User: The target is an HNH domain-containing protein from Mycobacteriaceae.
Target sequence: MCEQLGCGATTDLTVDHIIPLTESPELAHEPLNCRVLCRRHNAMRQDHCTDEEREAVLAAIAARKARRARMA
Starting minibinder sequence: MRYRFTLSFLNMETGEAGTFDLGILDRPLSKDEIGDLAIEFFRDNGYEIEIAFVLKIDDSFFTINADLINKDGEPDDVLLIAISQERIN

Modelled complex:
């Protein structure tokens, strides 16, 4: 993967929490609660998420948990 | 109207990252079409991904959380993807 994709370009990527830590500190290390932003959008980010964003993150976490339970 | 598309990614497991110019289209894409664009980009580079969700940040910028699918067909590394669509005149 890295040889075909990682050799393309260098960027200033910022990792941001979708659901803020003040709202859900238990999701601080959950990759599904992360997104990458470019420099411009990182400067524009807010300290809250919409209900749609929260639902998407939580549904994805639940789906991964269900997949792992089914495989067990 | 013309829109320039750029894809950036970060592999959360390996730390690999990159940014790529995807070209120009004569219209903006919907959220669903942005997801399809990401799938097609990775597939063209020899990788399969499974999208968890797509978020529209604004009319010009979308983020995608996806899994890389390994050789056994199982979701593996988590990818954080951003796609921009910027109008150019």
């Amino acid at each position: 993967m890295c040889e075909q994709l990682g050799c393309g370009a260098t960027t200033d990527l910022t990792v941001d929490h979708i659901i803020p830590l003040t709202e859900s500190p238990e999701l601080a290390h959950e990759p599904l609660n992360c997104r990458v932003l470019c420099r411009r959008h990182n400067a524009m980010r807010q300290d809250h998420c919409t209900d749609e964003e929260r639902e998407a993150v939580l549904a994805a976490i639940a789906a991964r948990k269900a997949r792992r339970a089914r495989m067990a | 109207m013309r829109y320039r598309f750029t894809l950036s990614f970060l592999n959360m497991e390996t730390g690999e990252a990159g940014t790529f110019d995807l070209g120009i289209l004569d219209r903006p894409l919907s959220k669903d079409e942005i997801g399809d664009l990401a799938i097609e980009f990775f597939r063209d580079n020899g990788y399969e991904i499974e999208i968890a969700f797509v978020l529209k940040i604004d009319d010009s910028f979308f983020t995608i959380n996806a899994d890389l699918i390994n050789k056994d067909g199982e979701p593996d590394d988590v990818l954080l993807i951003a796609i921009s669509q910027e109008r150019i005149n």

Advisor: All structures and outcomes here are a model's predictions, plausible but untested by experiment.

User: In the first trial, does the binder's Glu74Arg variant lose affinity for the target?

Advisor: No, predicted affinity is preserved. Either side chain rests against target Met71, so charge seems unimportant at this loop position. The starting design remains the parent sequence.

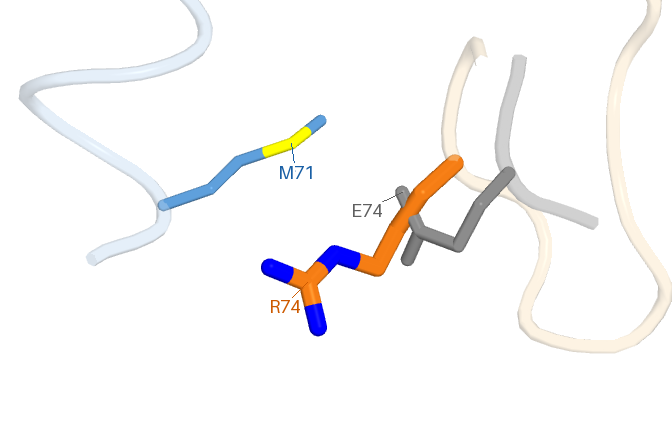
Glu74Arg beside target Met71, with the old side chain gray, the new one orange and target residues blue. Each close-up shows one of several predicted models, with close polar atoms joined by dashes; the text counts only contacts that most of the models share.

User: After Tyr47Trp, does the binder bind more or less avidly?

Advisor: Apparently neither; predicted binding is unchanged. The loop tyrosine touches target Leu5, while tryptophan finds no lasting partner. Binder Thr19 picks up target Ala9, perhaps compensating.

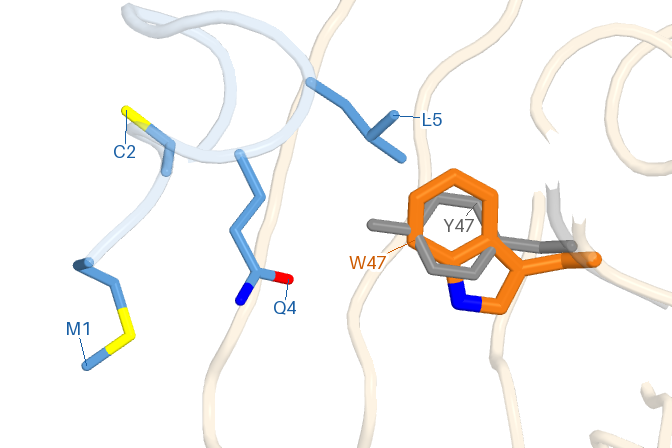
Tyr47Trp with target Met1, Cys2, Gln4 and Leu5.

User: Which way does Phe61Tyr shift affinity?

Advisor: Upward; affinity likely rises. On the fourth strand, tyrosine keeps phenylalanine's contacts with target Leu37, Cys38 and His41 and adds hydrogen bonds to the backbone of target Val36 and Cys38. Its hydroxyl probably satisfies polar groups that the bare ring cannot. The swap enters the parent sequence.

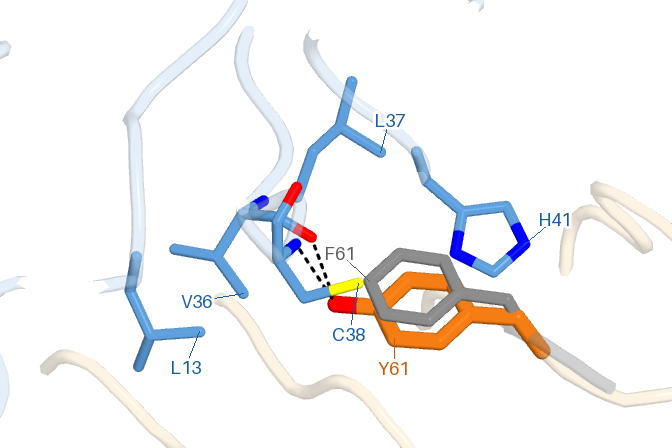
Phe61Tyr with target Val36, Leu37, Cys38 and His41.

User: Does Thr63Glu cost affinity?

Advisor: Yes, a large loss is predicted. Also on the fourth strand, threonine lies against target Arg35, and glutamate adds a salt bridge to it. However, binder Ile57 and Asp58 lose interactions with target His41. The longer, charged side chain may disturb the neighboring fit.

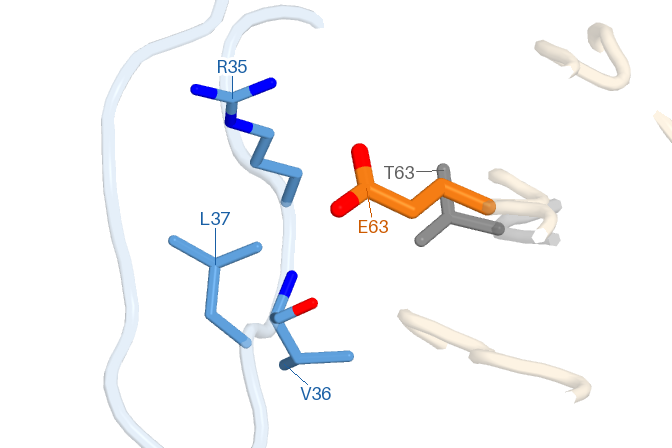
Thr63Glu with target Arg35, Val36 and Leu37.

User: After Tyr61Met, Asn65Trp and Leu80Tyr together, is binding more or less avid?

Advisor: Far less avid in the prediction, which yields no reliable bound arrangement. In the parent sequence, Tyr61 has its backbone hydrogen bonds, Asn65 bonds to the backbone of target Pro31, Leu32 and Cys34, and Leu80 covers target Cys34, Arg35 and Val36. Losing polar anchors while adding bulk could be responsible, but no single swap can be blamed.

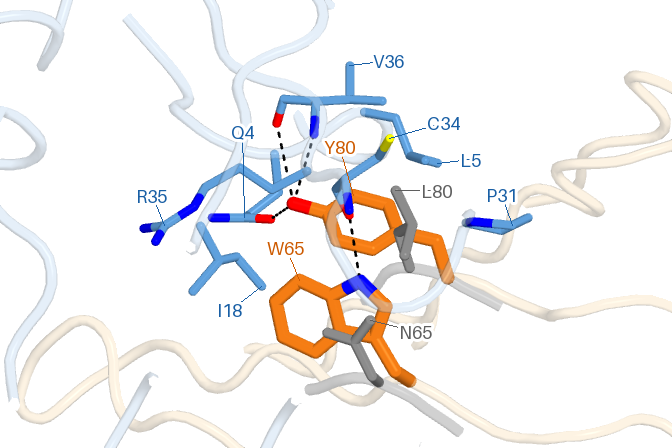
Leu80Tyr and Asn65Trp with target Pro31, Cys34, Arg35 and Val36.

User: Predict the direction for Ser8Leu, Ala17Leu and Glu86Asp combined.

Advisor: Neither direction; affinity is likely unchanged. On the first strand, serine only grazes target Leu13, whereas leucine meets both Leu13 and Val36. Binder Leu17 newly reaches target Thr10 and Leu13, but the shorter Asp86 loses the salt bridge to target Arg40. These effects may cancel.

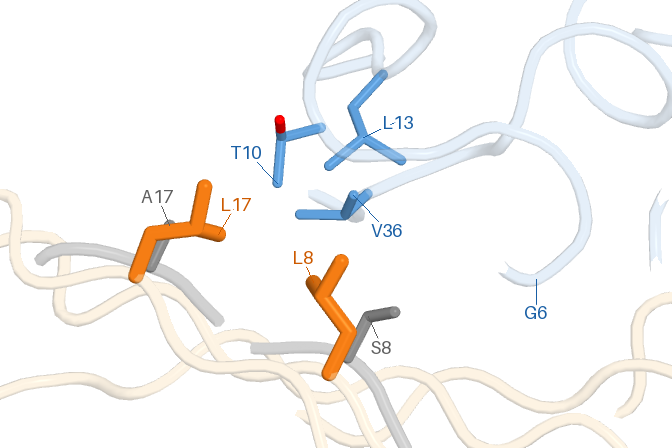
Ala17Leu and Ser8Leu with target Thr10, Leu13 and Val36.

User: Does the Leu55Phe variant lose affinity?

Advisor: No, computed affinity holds. This third-strand leucine touches target Ile18 and Glu53, and the larger ring also reaches target Ala56 and Val57. Salt bridges rearrange elsewhere, with no net benefit.

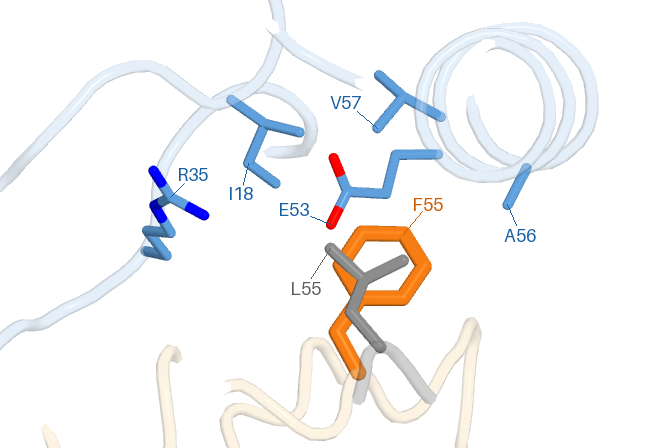
Leu55Phe with target Ile18, Glu53, Ala56 and Val57.

User: With Asp36Glu, Ala52Val and Tyr61Met, is binding more or less avid?

Advisor: Less avid, the model suggests. Binder position 36 has no stable contact either way, and Val52 settles against target Ala60, which alanine only brushes. Met61 keeps target Cys38 and His41 but gives up Leu37 and the backbone hydrogen bonds. That is a plausible cause, though it is not isolated.

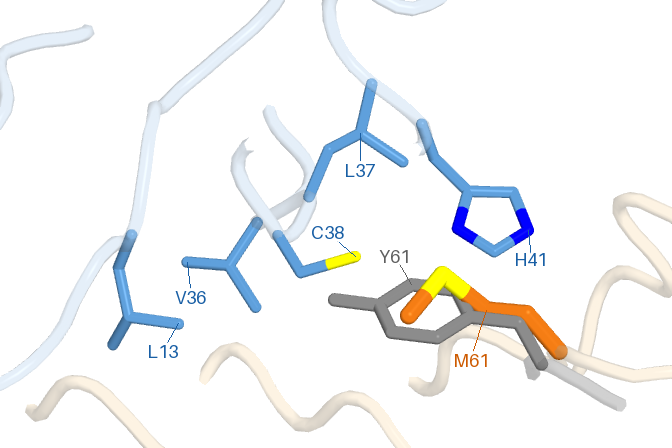
Tyr61Met with target Val36, Leu37, Cys38 and His41.

User: Where does Tyr61Ile alone send affinity?

Advisor: Downward; affinity likely drops sharply. Isoleucine still touches target Leu37 and His41, but the backbone hydrogen bonds and Cys38 contact disappear. The binder shifts, and its Ile57 and Asp58 release target His41. Since phenylalanine also lacks those bonds, the ring's shape probably matters too.

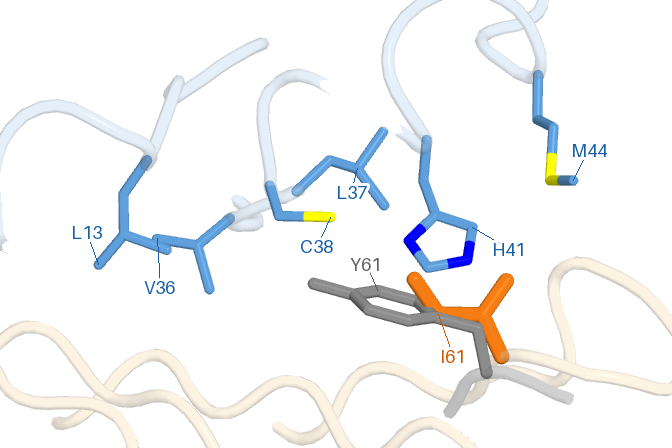
Tyr61Ile with target Val36, Leu37, Cys38 and His41.

User: Does Pro75Thr weaken binding?

Advisor: No, affinity is expected to hold. The loop proline leans on target Arg67, which threonine hardly reaches, and binder Glu74 leaves target Met71. These contacts appear dispensable.

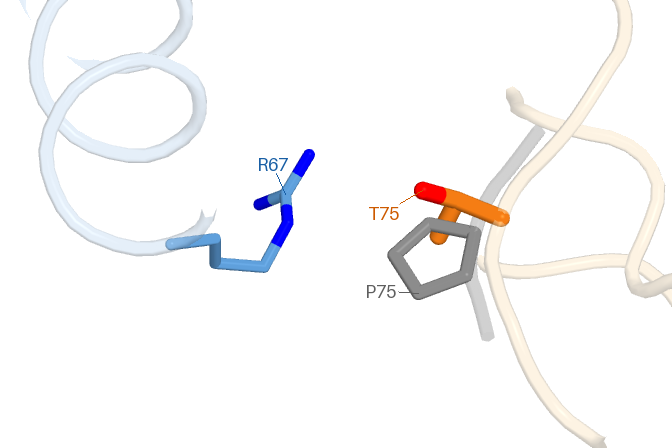
Pro75Thr beside target Arg67.

User: After Met1Ser, Phe9Tyr and Asp77Glu, does the binder bind more or less avidly?

Advisor: More avidly, according to the prediction. On the first strand, Tyr9 meets target Leu5, which phenylalanine does not steadily touch in the parent sequence. Binder positions 1 and 77 have no lasting contacts before or after. That small difference hardly explains the gain, and no swap earns individual credit. All three join the parent sequence.

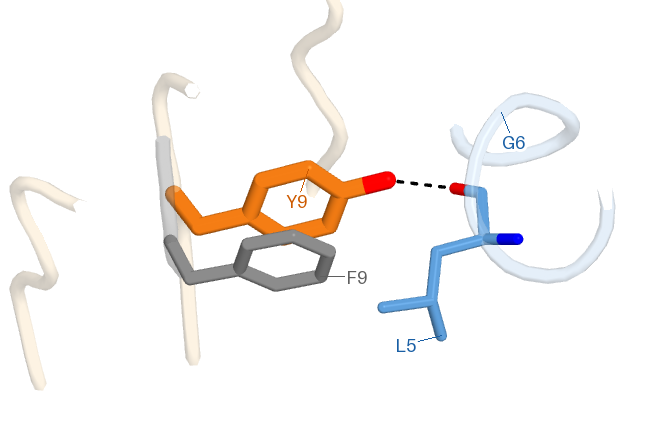
Phe9Tyr with target Leu5 and Gly6.

User: Predict how Asp67Tyr shifts affinity.

Advisor: Upward; a rise is likely. This fourth-strand residue trades a salt bridge with target Arg67 for contact with target Leu32. Binder Met12 and Ile57 also regain target Pro31 and His41, respectively. Covering a hydrophobic side chain may be worth more than an ion pair competing with water. The parent sequence takes this swap.

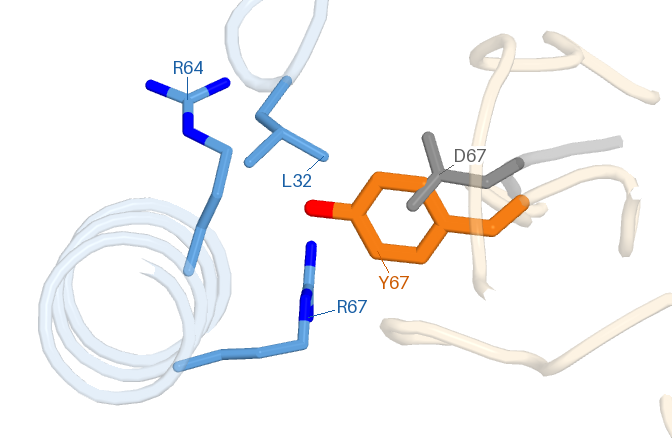
Asp67Tyr with target Leu32, Arg64 and Arg67.

User: Does the Lys56Pro variant lose affinity?

Advisor: No, modelled affinity is preserved. The third-strand lysine has no regular partner, and proline only skims target Glu53. Its neighbors gain contacts with target Ala56 and Leu37, while binder Tyr9, Phe42 and Tyr47 leave target Leu5.

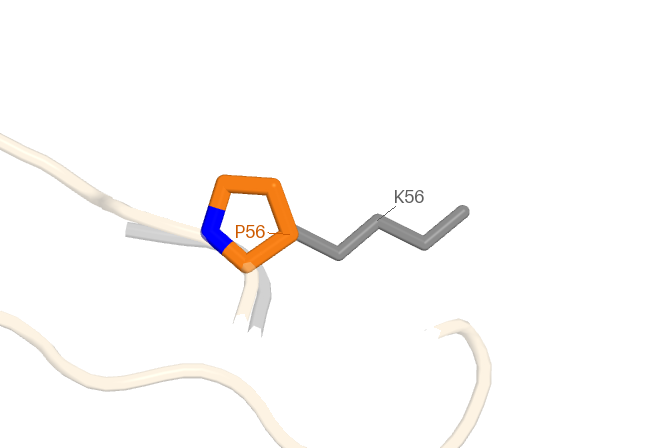
Lys56Pro, with no target residue close enough to be drawn.

User: Is binding more or less avid after Tyr47Gln?

Advisor: Apparently neither; it looks unchanged in the model. Glutamine drops tyrosine's contacts with target Met1 and Leu5, and binder Tyr9 and Phe42 also leave that leucine. As with tryptophan, losing this contact seems to cost little.

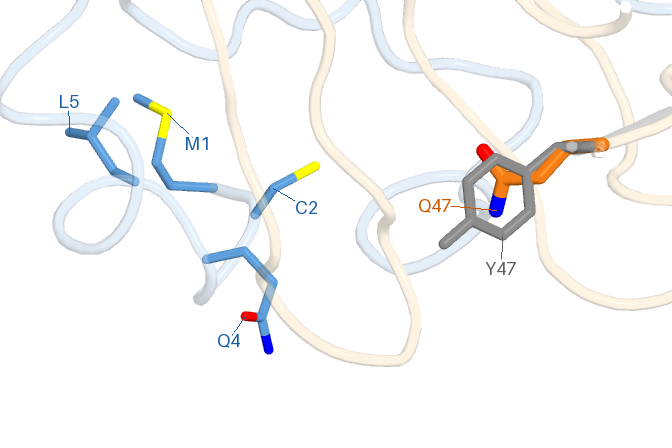
Tyr47Gln with target Met1, Cys2, Gln4 and Leu5.

User: Which way does Phe42Val move affinity?

Advisor: Neither way; it likely stays level. The helical phenylalanine reaches target Leu5, but the smaller valine does not, and binder Tyr9 and Tyr47 let go too. Again, this patch appears to contribute little.

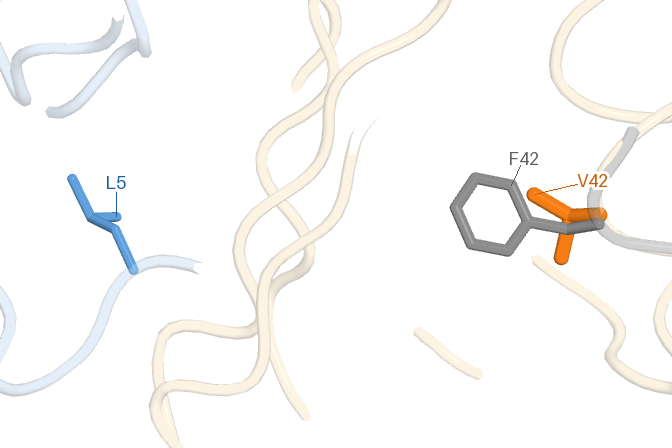
Phe42Val beside target Leu5.

User: Do Asp36Glu, Ile57Glu and Asn70Asp together lose affinity?

Advisor: Yes, a loss is predicted. Binder positions 36 and 70 make no stable contacts either way. On the third strand, Ile57 lies against target Arg35 and His41. Glutamate forms a salt bridge with Arg35 and touches target Met44, but sits near the target's negative Glu53, while binder Asp58 loses target His41. Repulsion and lost packing may outweigh the bridge, although the other swaps could contribute.

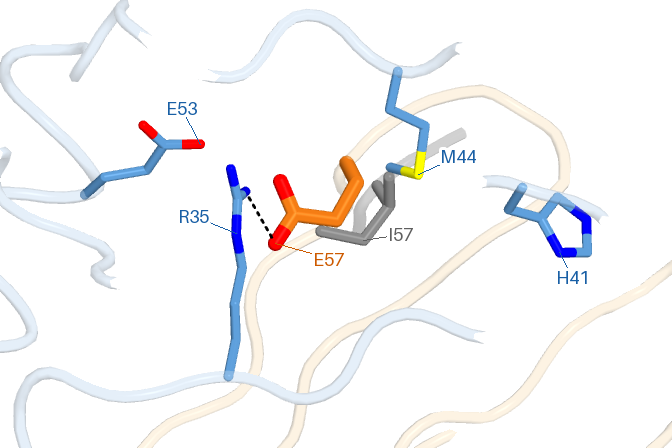
Ile57Glu with target Arg35, His41, Met44 and Glu53.

User: After Leu80Tyr alone, is binding more or less avid?

Advisor: Apparently neither; computed binding is about the same. This fifth-strand tyrosine keeps leucine's contacts with target Cys34, Arg35 and Val36 and hydrogen-bonds to the backbone of target Pro31. Possibly offsetting that, binder Met12 loses contacts and Tyr61 loses its bond to target Val36. Leu80Tyr alone therefore seems unlikely to explain the earlier collapse with Tyr61Met and Asn65Trp.

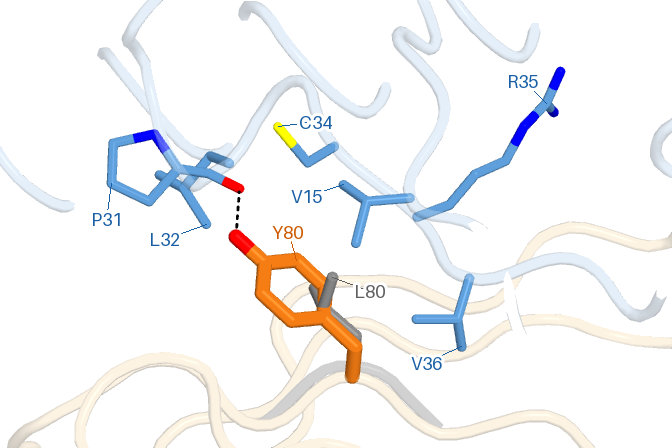
Leu80Tyr with target Pro31, Cys34, Arg35 and Val36.

User: Which design is best overall?

Advisor: The one carrying Met1Ser, Phe9Tyr, Phe61Tyr, Asp67Tyr and Asp77Glu. It is predicted to bind far better than the start, with a confidently modelled interface.
Final sequence: SRYRFTLSYLNMETGEAGTFDLGILDRPLSKDEIGDLAIEFFRDNGYEIEIAFVLKIDDSYFTINAYLINKDGEPDEVLLIAISQERIN

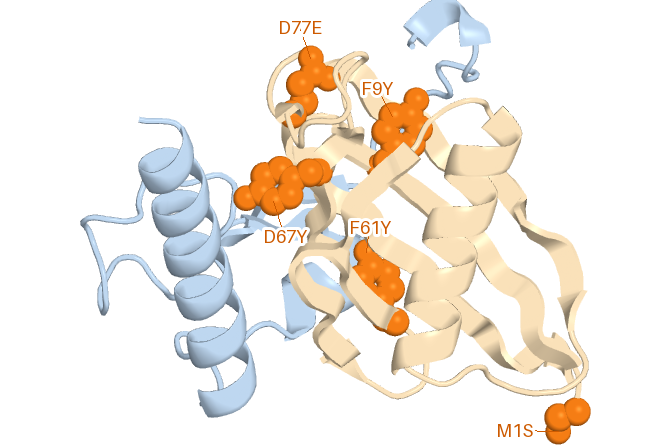
The final complex, with the target pale blue, the binder pale orange and side chains that differ from the start as orange spheres.

User: What does this target want from a binder?

Advisor: The predictions favor close packing and backbone hydrogen bonds along target Pro31 to His41. Binder position 61 is the clearest case: tyrosine, offering both a ring and a hydroxyl, does best, and replacing it with isoleucine or methionine accompanies losses. Tyrosine is also favored at binder position 67, against target Leu32.

Around these, the best design keeps a compact Thr63 on target Arg35, a hydrophobic Ile57 and a hydrogen-bonding Asp58 at target His41, and Asn65 bonded to the target backbone. Binder Phe53 and Leu55 cover target Ile18 and the nearby helix, and Leu80 covers target Cys34 to Val36. Larger rings at 55 or 80 are tolerated without benefit. Asp58 and Phe53 are never swapped, and Ile57 and Asn65 only in combinations, so their roles are less certain.

The predictions argue against glutamate at binder position 63, and more tentatively at 57, despite the salt bridges to target Arg35. They offer little reason to refine binder positions 42 and 47 near target Leu5, or the loop at 74 and 75.